Mutational analysis of an antibody Fv against a ribbon-helix-helix antitoxin

The target is a ribbon-helix-helix domain protein from Bacillota, the antitoxin component of a toxin-antitoxin system.

Target sequence: MMEAIYTFNGKDITMNVCLQIRAVVNIIQEQLNLSFEDAMLEFYRSETYKTLQQTENALWAESPEFITDMFFAEREGREF

Starting Fv, numbered sequentially along each chain: VH: EVKLLESGPGLVAPSESLSITCTISGFPFTFNGVSWIRQPPGKGLEWLGVILYNGRTYFNSLFKSRLSITRDNSKSQVFLEMDSLQTDDTAMYYCAKYVHLMGMDYWGQGTSVTVSS VL: EIVMTQSPKFMSTSIGDRVNITCKATQNVGNLVTWYQQKPGQSPQALIFLADFQMTGVPARFTGSGSGTDFTLTINNVKSEDLADYFCLQNLTPPHTFGSGTKLEIK

All structures and binding changes are computed rather than measured, and each outcome reflects how a model rates that variant's interface.

Mutant 1. The starting Fv, the first parent sequence, receives H:T30D and L:D52I (H: marks the heavy chain and L: the light; target residues have no prefix). H:T30 in CDR-H1 rests on F66 and F80 and hydrogen-bonds to the F80 backbone, while the backbone of L:D52 in CDR-L2 bonds to K11. For this binder, the pair is predicted to hinder binding severely. No reliable pose emerges, possibly because aspartate suits the aromatic patch poorly.

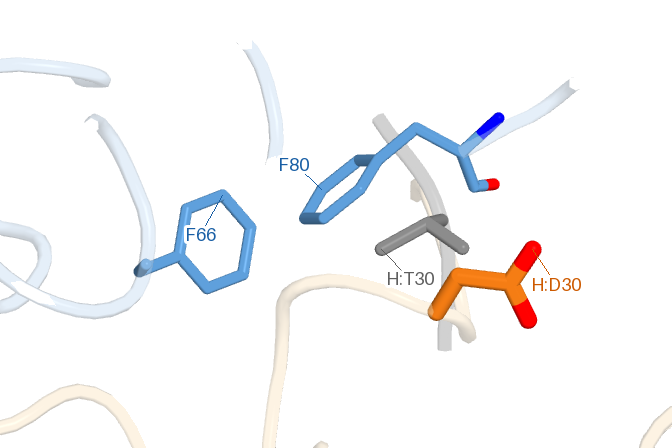
H:T30D overlaid on the parent pose near F66 and F80, with the old side chain gray, the new one orange and target residues blue. Dashes in these pictures mark polar contacts in a single prediction; the discussion ignores those that don't recur across predictions.

Mutant 2. H:N32K replaces a hydrogen-bond partner of E62, and H:V99D replaces a CDR-H3 valine lying against A61 and E62. For this variant, predicted affinity declines sharply. The model cannot place the Fv with confidence. Repulsion between the new aspartate and E62 is a plausible contributor.

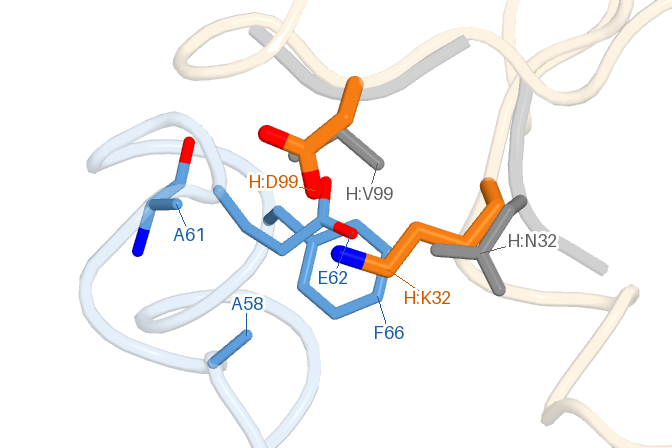
H:V99D and H:N32K overlaid on the parent pose near A58, A61, E62 and F66.

Mutant 3. H:Y53R is paired with L:F49M. H:Y53 in CDR-H2 packs against F66, D69 and F80 and hydrogen-bonds to D69 and the backbone of E65 and F66. The framework residue L:F49 contacts F8 and W60. The prediction classifies the mutant as strongly affinity-reducing. Its pose is uncertain, and the removal of rings from two aromatic patches may be responsible.

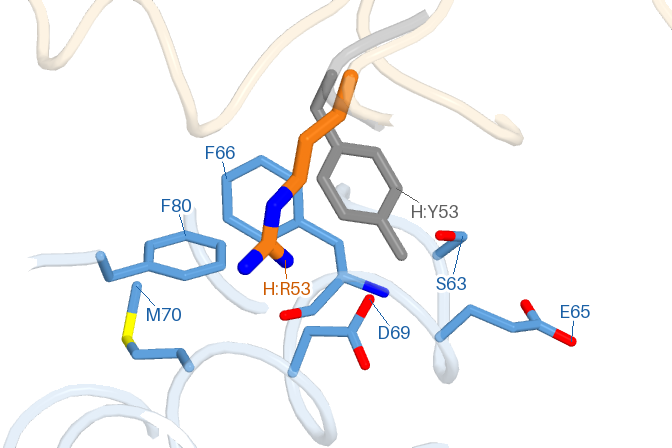
H:Y53R overlaid on the parent pose near E65, F66, D69 and F80.

Mutant 4. H:F29N removes a CDR-H1 ring that touches N57, L59, F66 and M70, and H:Y53F removes the hydroxyl of the tyrosine bonded to E65, F66 and D69. Together they are predicted to hinder binding greatly. H:N29 makes no lasting contact, and H:F53 lies against E65, F66 and D69 without hydrogen bonds. Lost nonpolar packing and lost polar anchoring could both contribute.

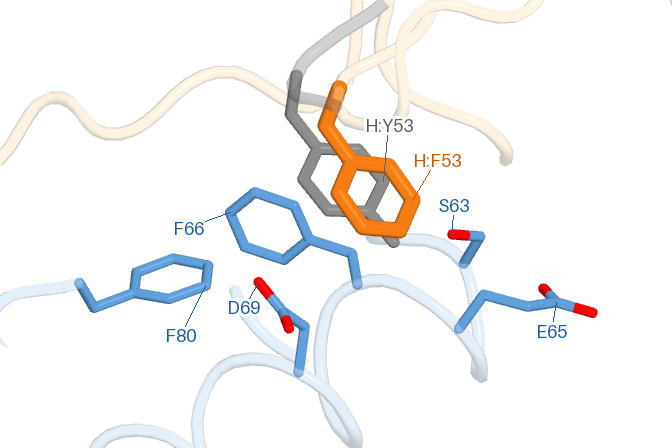
H:Y53F beside E65, F66, D69 and F80.

Mutant 5. H:F31Q changes a CDR-H1 residue with no stable target contact. H:L101K changes a CDR-H3 leucine that packs against W60 and A61 and shares a backbone hydrogen bond with A61. Predicted affinity improves, and this variant becomes the parent sequence. H:Q31 reaches F80, while H:K101 keeps both interactions with A61 but leaves W60. The added contact may help, as may a positive charge near an acidic surface.

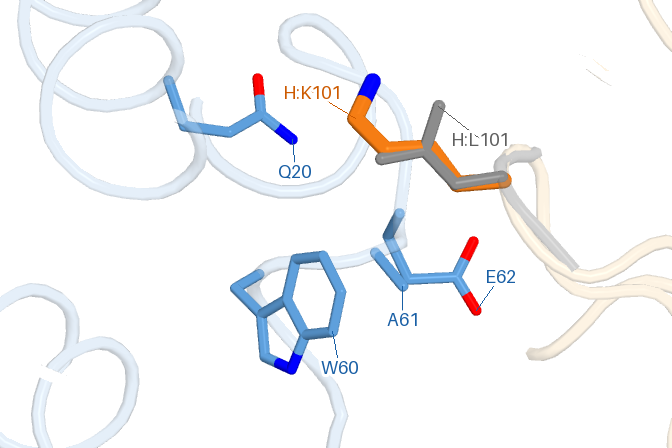
H:L101K beside Q20, W60, A61 and E62.

Mutant 6. H:Y53M replaces the tyrosine at E65, F66, D69 and F80, and L:D52S alters the residue whose backbone bonds to K11. The predicted classification is strongly affinity-reducing. No dependable binding mode is found. Methionine offers neither the ring nor the hydroxyl, which probably matters, although the serine may share responsibility.

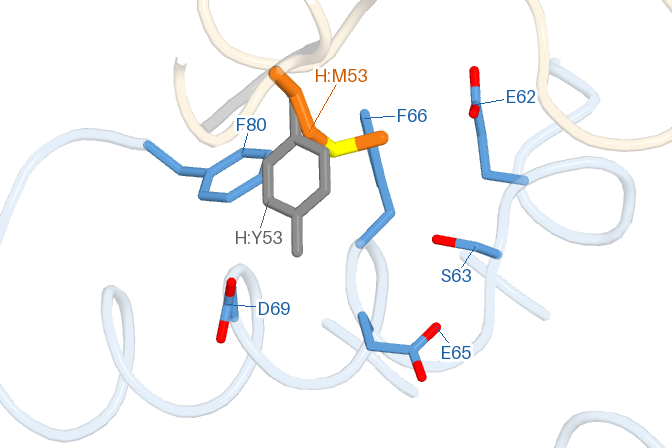
H:Y53M overlaid on the parent pose near E65, F66, D69 and F80.

Mutant 7. H:M102R replaces a CDR-H3 methionine now touching F8, A58 and A61, and L:D52L again changes the neighbor of K11. For this binder, the mutations are expected to hinder binding severely. The complex is not modelled with confidence. A charged arginine is likely a poor fit for the nonpolar site that methionine occupies.

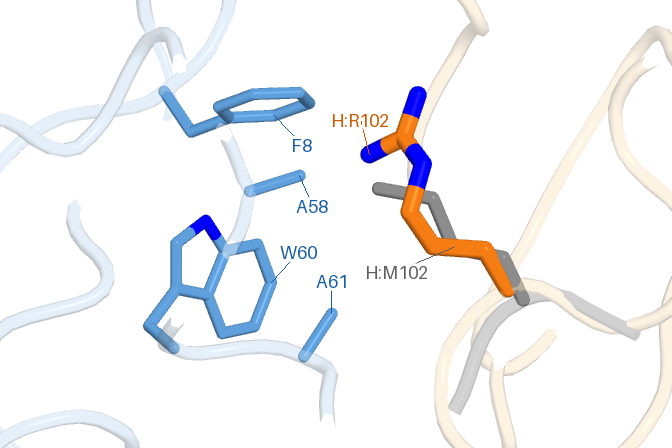
H:M102R overlaid on the parent pose near F8, A58, W60 and A61.

Mutant 8. H:Y58S in CDR-H2 and L:L92Y in CDR-L3 change residues that have no persistent target contact. For this variant, computed affinity holds steady, and the parent sequence is kept. Neither new residue engages the target, which probably explains the tolerance. H:F29 loses its contact with N57 at no evident cost.

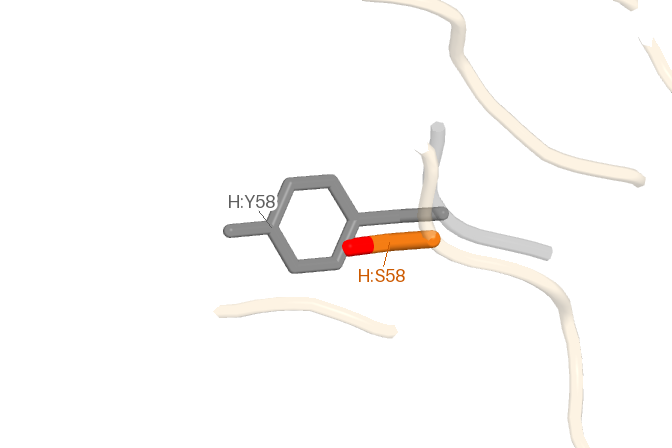
H:Y58S, with no target residue close enough to be drawn.

Mutant 9. L:F49G removes the ring against F8 and W60, and L:T56A removes a CDR-L2 hydrogen-bond partner of N9. The mutant is classified as affinity-reducing in the prediction. L:G49 loses touch with the target, and L:A56 only grazes N9. L:F53 gains F8, but H:M102 loses F8, A58 and A61, suggesting that the L:F49 ring helps organize a nonpolar cluster spanning both chains.

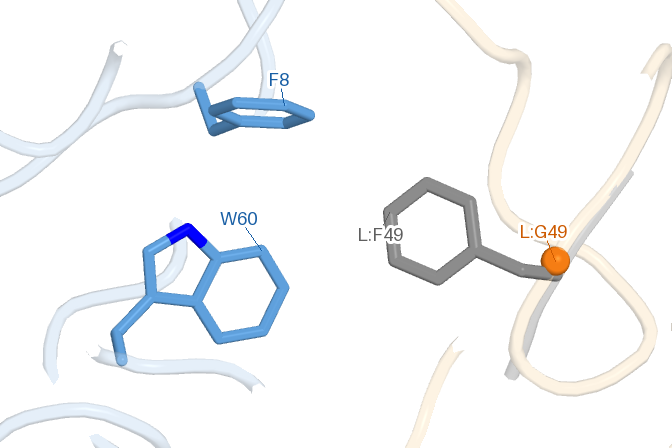
L:F49G beside F8 and W60.

Mutant 10. L:F53I and L:M55F both lie in CDR-L2, where L:F53 contacts K11 and I13 and L:M55 brushes N9. The pair is predicted to help binding and is carried into the parent sequence. L:I53 retains only K11, L:F55 remains marginal at N9, and H:F29 loses contact with T51 and N57. These contacts do not explain the gain.

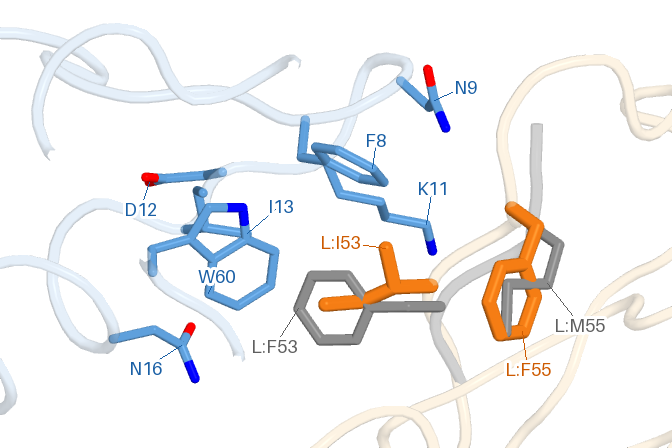
L:F53I and L:M55F near F8, N9, K11 and I13.

Mutant 11. H:F29I replaces the ring on L59, F66 and M70, and H:H100F replaces a CDR-H3 histidine against E62 and S63. For this variant, modelled affinity declines steeply. H:F100 keeps the same neighbors, but H:I29 disengages, H:T30 loses its hydrogen bond and packing with F80, and H:M102 loses A58. CDR-H1 may be displaced, and phenylalanine may suit the polar E62 and S63 less well.

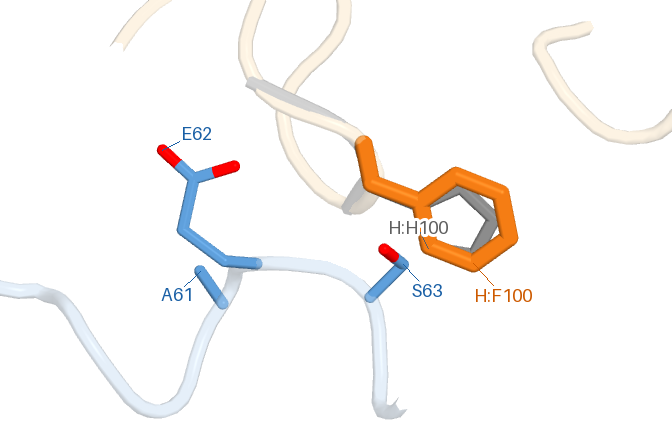
H:H100F beside A61, E62 and S63.

Mutant 12. H:N32V in CDR-H1 and L:L32Y in CDR-L1 change residues without steady target contacts in the current parent sequence. The predicted classification is affinity-enhancing, and both mutations are adopted. Neither new residue engages the target, so the effect is probably indirect. H:Q31 gains F66 and a hydrogen bond to the F80 backbone, and H:K101 reaches W60, while H:F29 releases L59, F66 and M70.

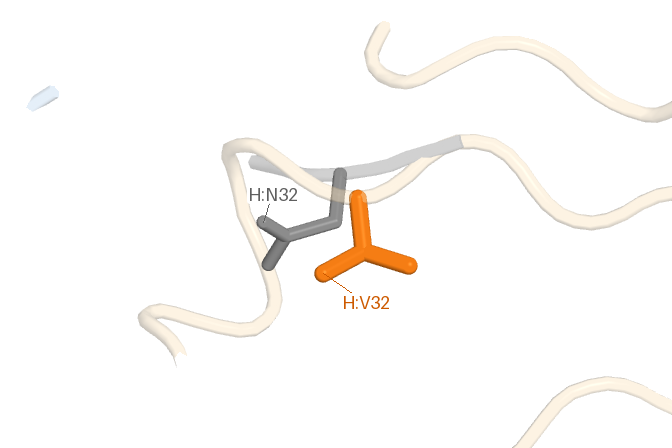
H:N32V, with no target residue near enough to be shown.

Mutant 13. H:Y53L replaces the tyrosine bonded to E65, F66 and D69, and H:H100N replaces the histidine at E62 and S63. For this binder, the combination is predicted to hinder binding. H:N100 preserves its contacts, whereas H:L53 keeps only F66 and H:K101 loses W60. The missing tyrosine interactions are the likeliest cause.

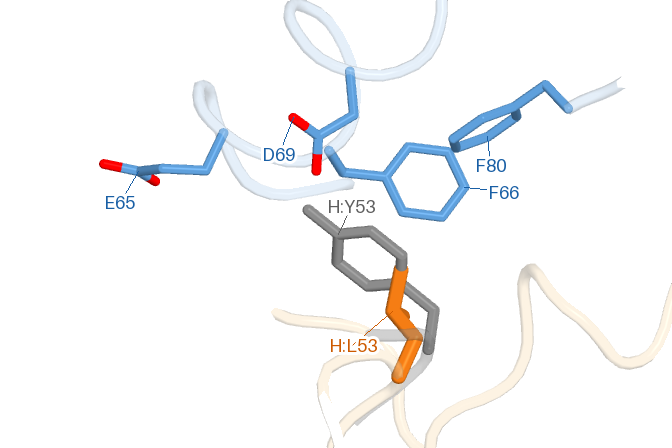
H:Y53L beside E65, F66, D69 and F80.

Mutant 14. H:Y53L, at the same site around F66 and D69, is now paired with L:F49M, which replaces the ring on F8 and W60. Predicted affinity declines sharply. H:L53 again touches only F66, and L:M49 still reaches F8 and W60. The drop exceeds that of mutant 13, hinting that methionine is an imperfect substitute for the ring even with its contacts intact.

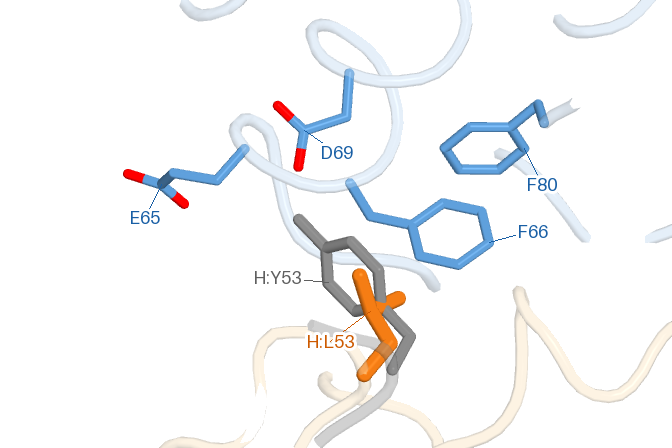
H:Y53L in this mutant, with E65, F66, D69 and F80.

Mutant 15. H:Y53I changes the tyrosine that spans E65, F66, D69 and F80, and L:F55L changes a residue at the fringe of N9. The model classifies the mutant as strongly affinity-reducing. H:I53 retains only F66, L:L55 stays peripheral, and H:V99 loses E62. Nonpolar bulk alone appears unable to replace the tyrosine.

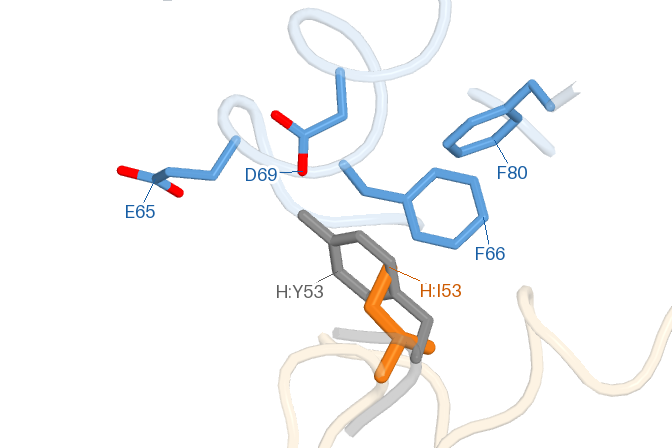
H:Y53I beside E65, F66, D69 and F80.

Mutant 16. H:T30A removes the threonine bonded to the F80 backbone, and L:F55Y adds a hydroxyl to the ring that skims N9. The pair is predicted to be about binding-neutral and is not adopted. H:A30 makes no stable contact, and L:Y55 remains marginal. The threonine may be dispensable because H:Q31 also bonds to F80 in the parent sequence.

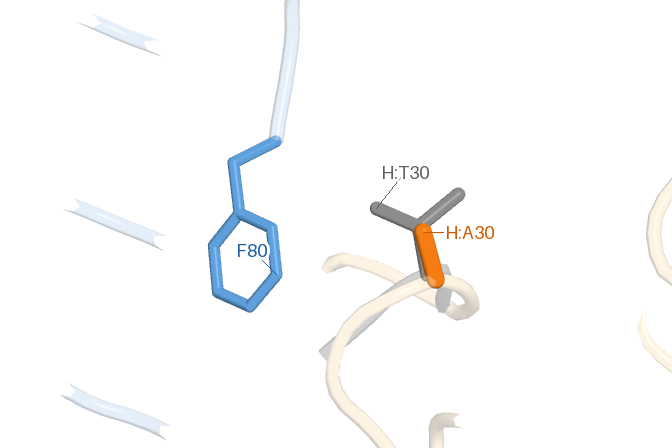
H:T30A beside F80.

Mutant 17. H:V99N replaces the valine against A61 and E62, and L:D52Q replaces the aspartate whose backbone bonds to K11. For this variant, computed affinity declines. H:N99 keeps A61 and hydrogen-bonds to E62, but L:Q52 scarcely touches K11. The new bond apparently fails to offset weaker nonpolar packing, the lost bond to K11, or both.

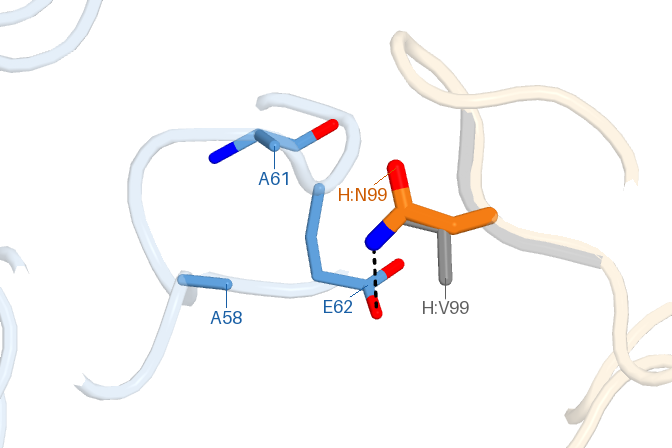
H:V99N beside A58, A61 and E62.

The best design is mutant 12, which carries H:F31Q, H:N32V, H:L101K, L:L32Y, L:F53I and L:M55F. Its interface is modelled with confidence, and it is predicted to bind far better than the starting Fv.

Final sequence: VH: EVKLLESGPGLVAPSESLSITCTISGFPFTQVGVSWIRQPPGKGLEWLGVILYNGRTYFNSLFKSRLSITRDNSKSQVFLEMDSLQTDDTAMYYCAKYVHKMGMDYWGQGTSVTVSS VL: EIVMTQSPKFMSTSIGDRVNITCKATQNVGNYVTWYQQKPGQSPQALIFLADIQFTGVPARFTGSGSGTDFTLTINNVKSEDLADYFCLQNLTPPHTFGSGTKLEIK

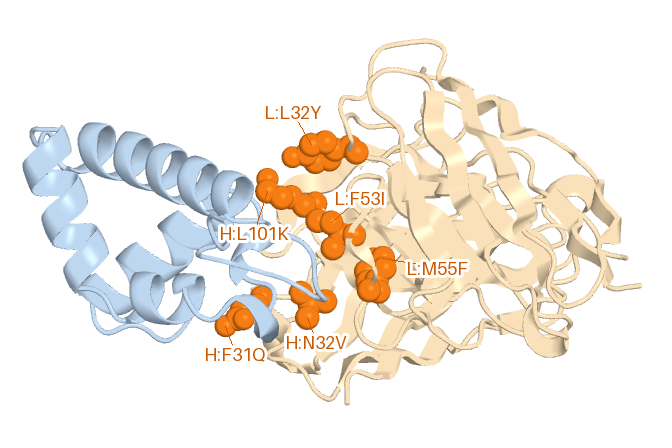
The final complex, with the target pale blue, the binder pale orange and side chains that differ from the start as orange spheres.

Because every mutant carries two mutations, preferences at single positions remain inferences. On the helix bearing E65, F66 and D69, the predictions most consistently favor tyrosine at H:53, which combines aromatic packing with hydrogen bonding. Every mutant that replaces it fares worse. Beside it, a polar H:Q31 engages F66 and F80, and H:T30 appears optional once those contacts form.

Around F8, W60 and A61, the predictions favor an aromatic L:F49 and nonpolar L:L50, H:V99 and H:M102. H:H100 lies against E62 and S63, while the long H:K101 side chain reaches Q20 and W60 and its backbone bonds to A61. At the N9 and K11 loop, the favored design retains hydrogen bonds from L:T56 and the backbones of L:D52 and L:Q54, with L:I53 covering F8 and K11.

The predictions argue against acidic residues at H:30 or H:99, arginine at H:102, and removal of the L:F49 ring. They also favor keeping L:D52 and H:F29, since all mutants replacing them decline, although H:F29 has no steady target contact in the final model.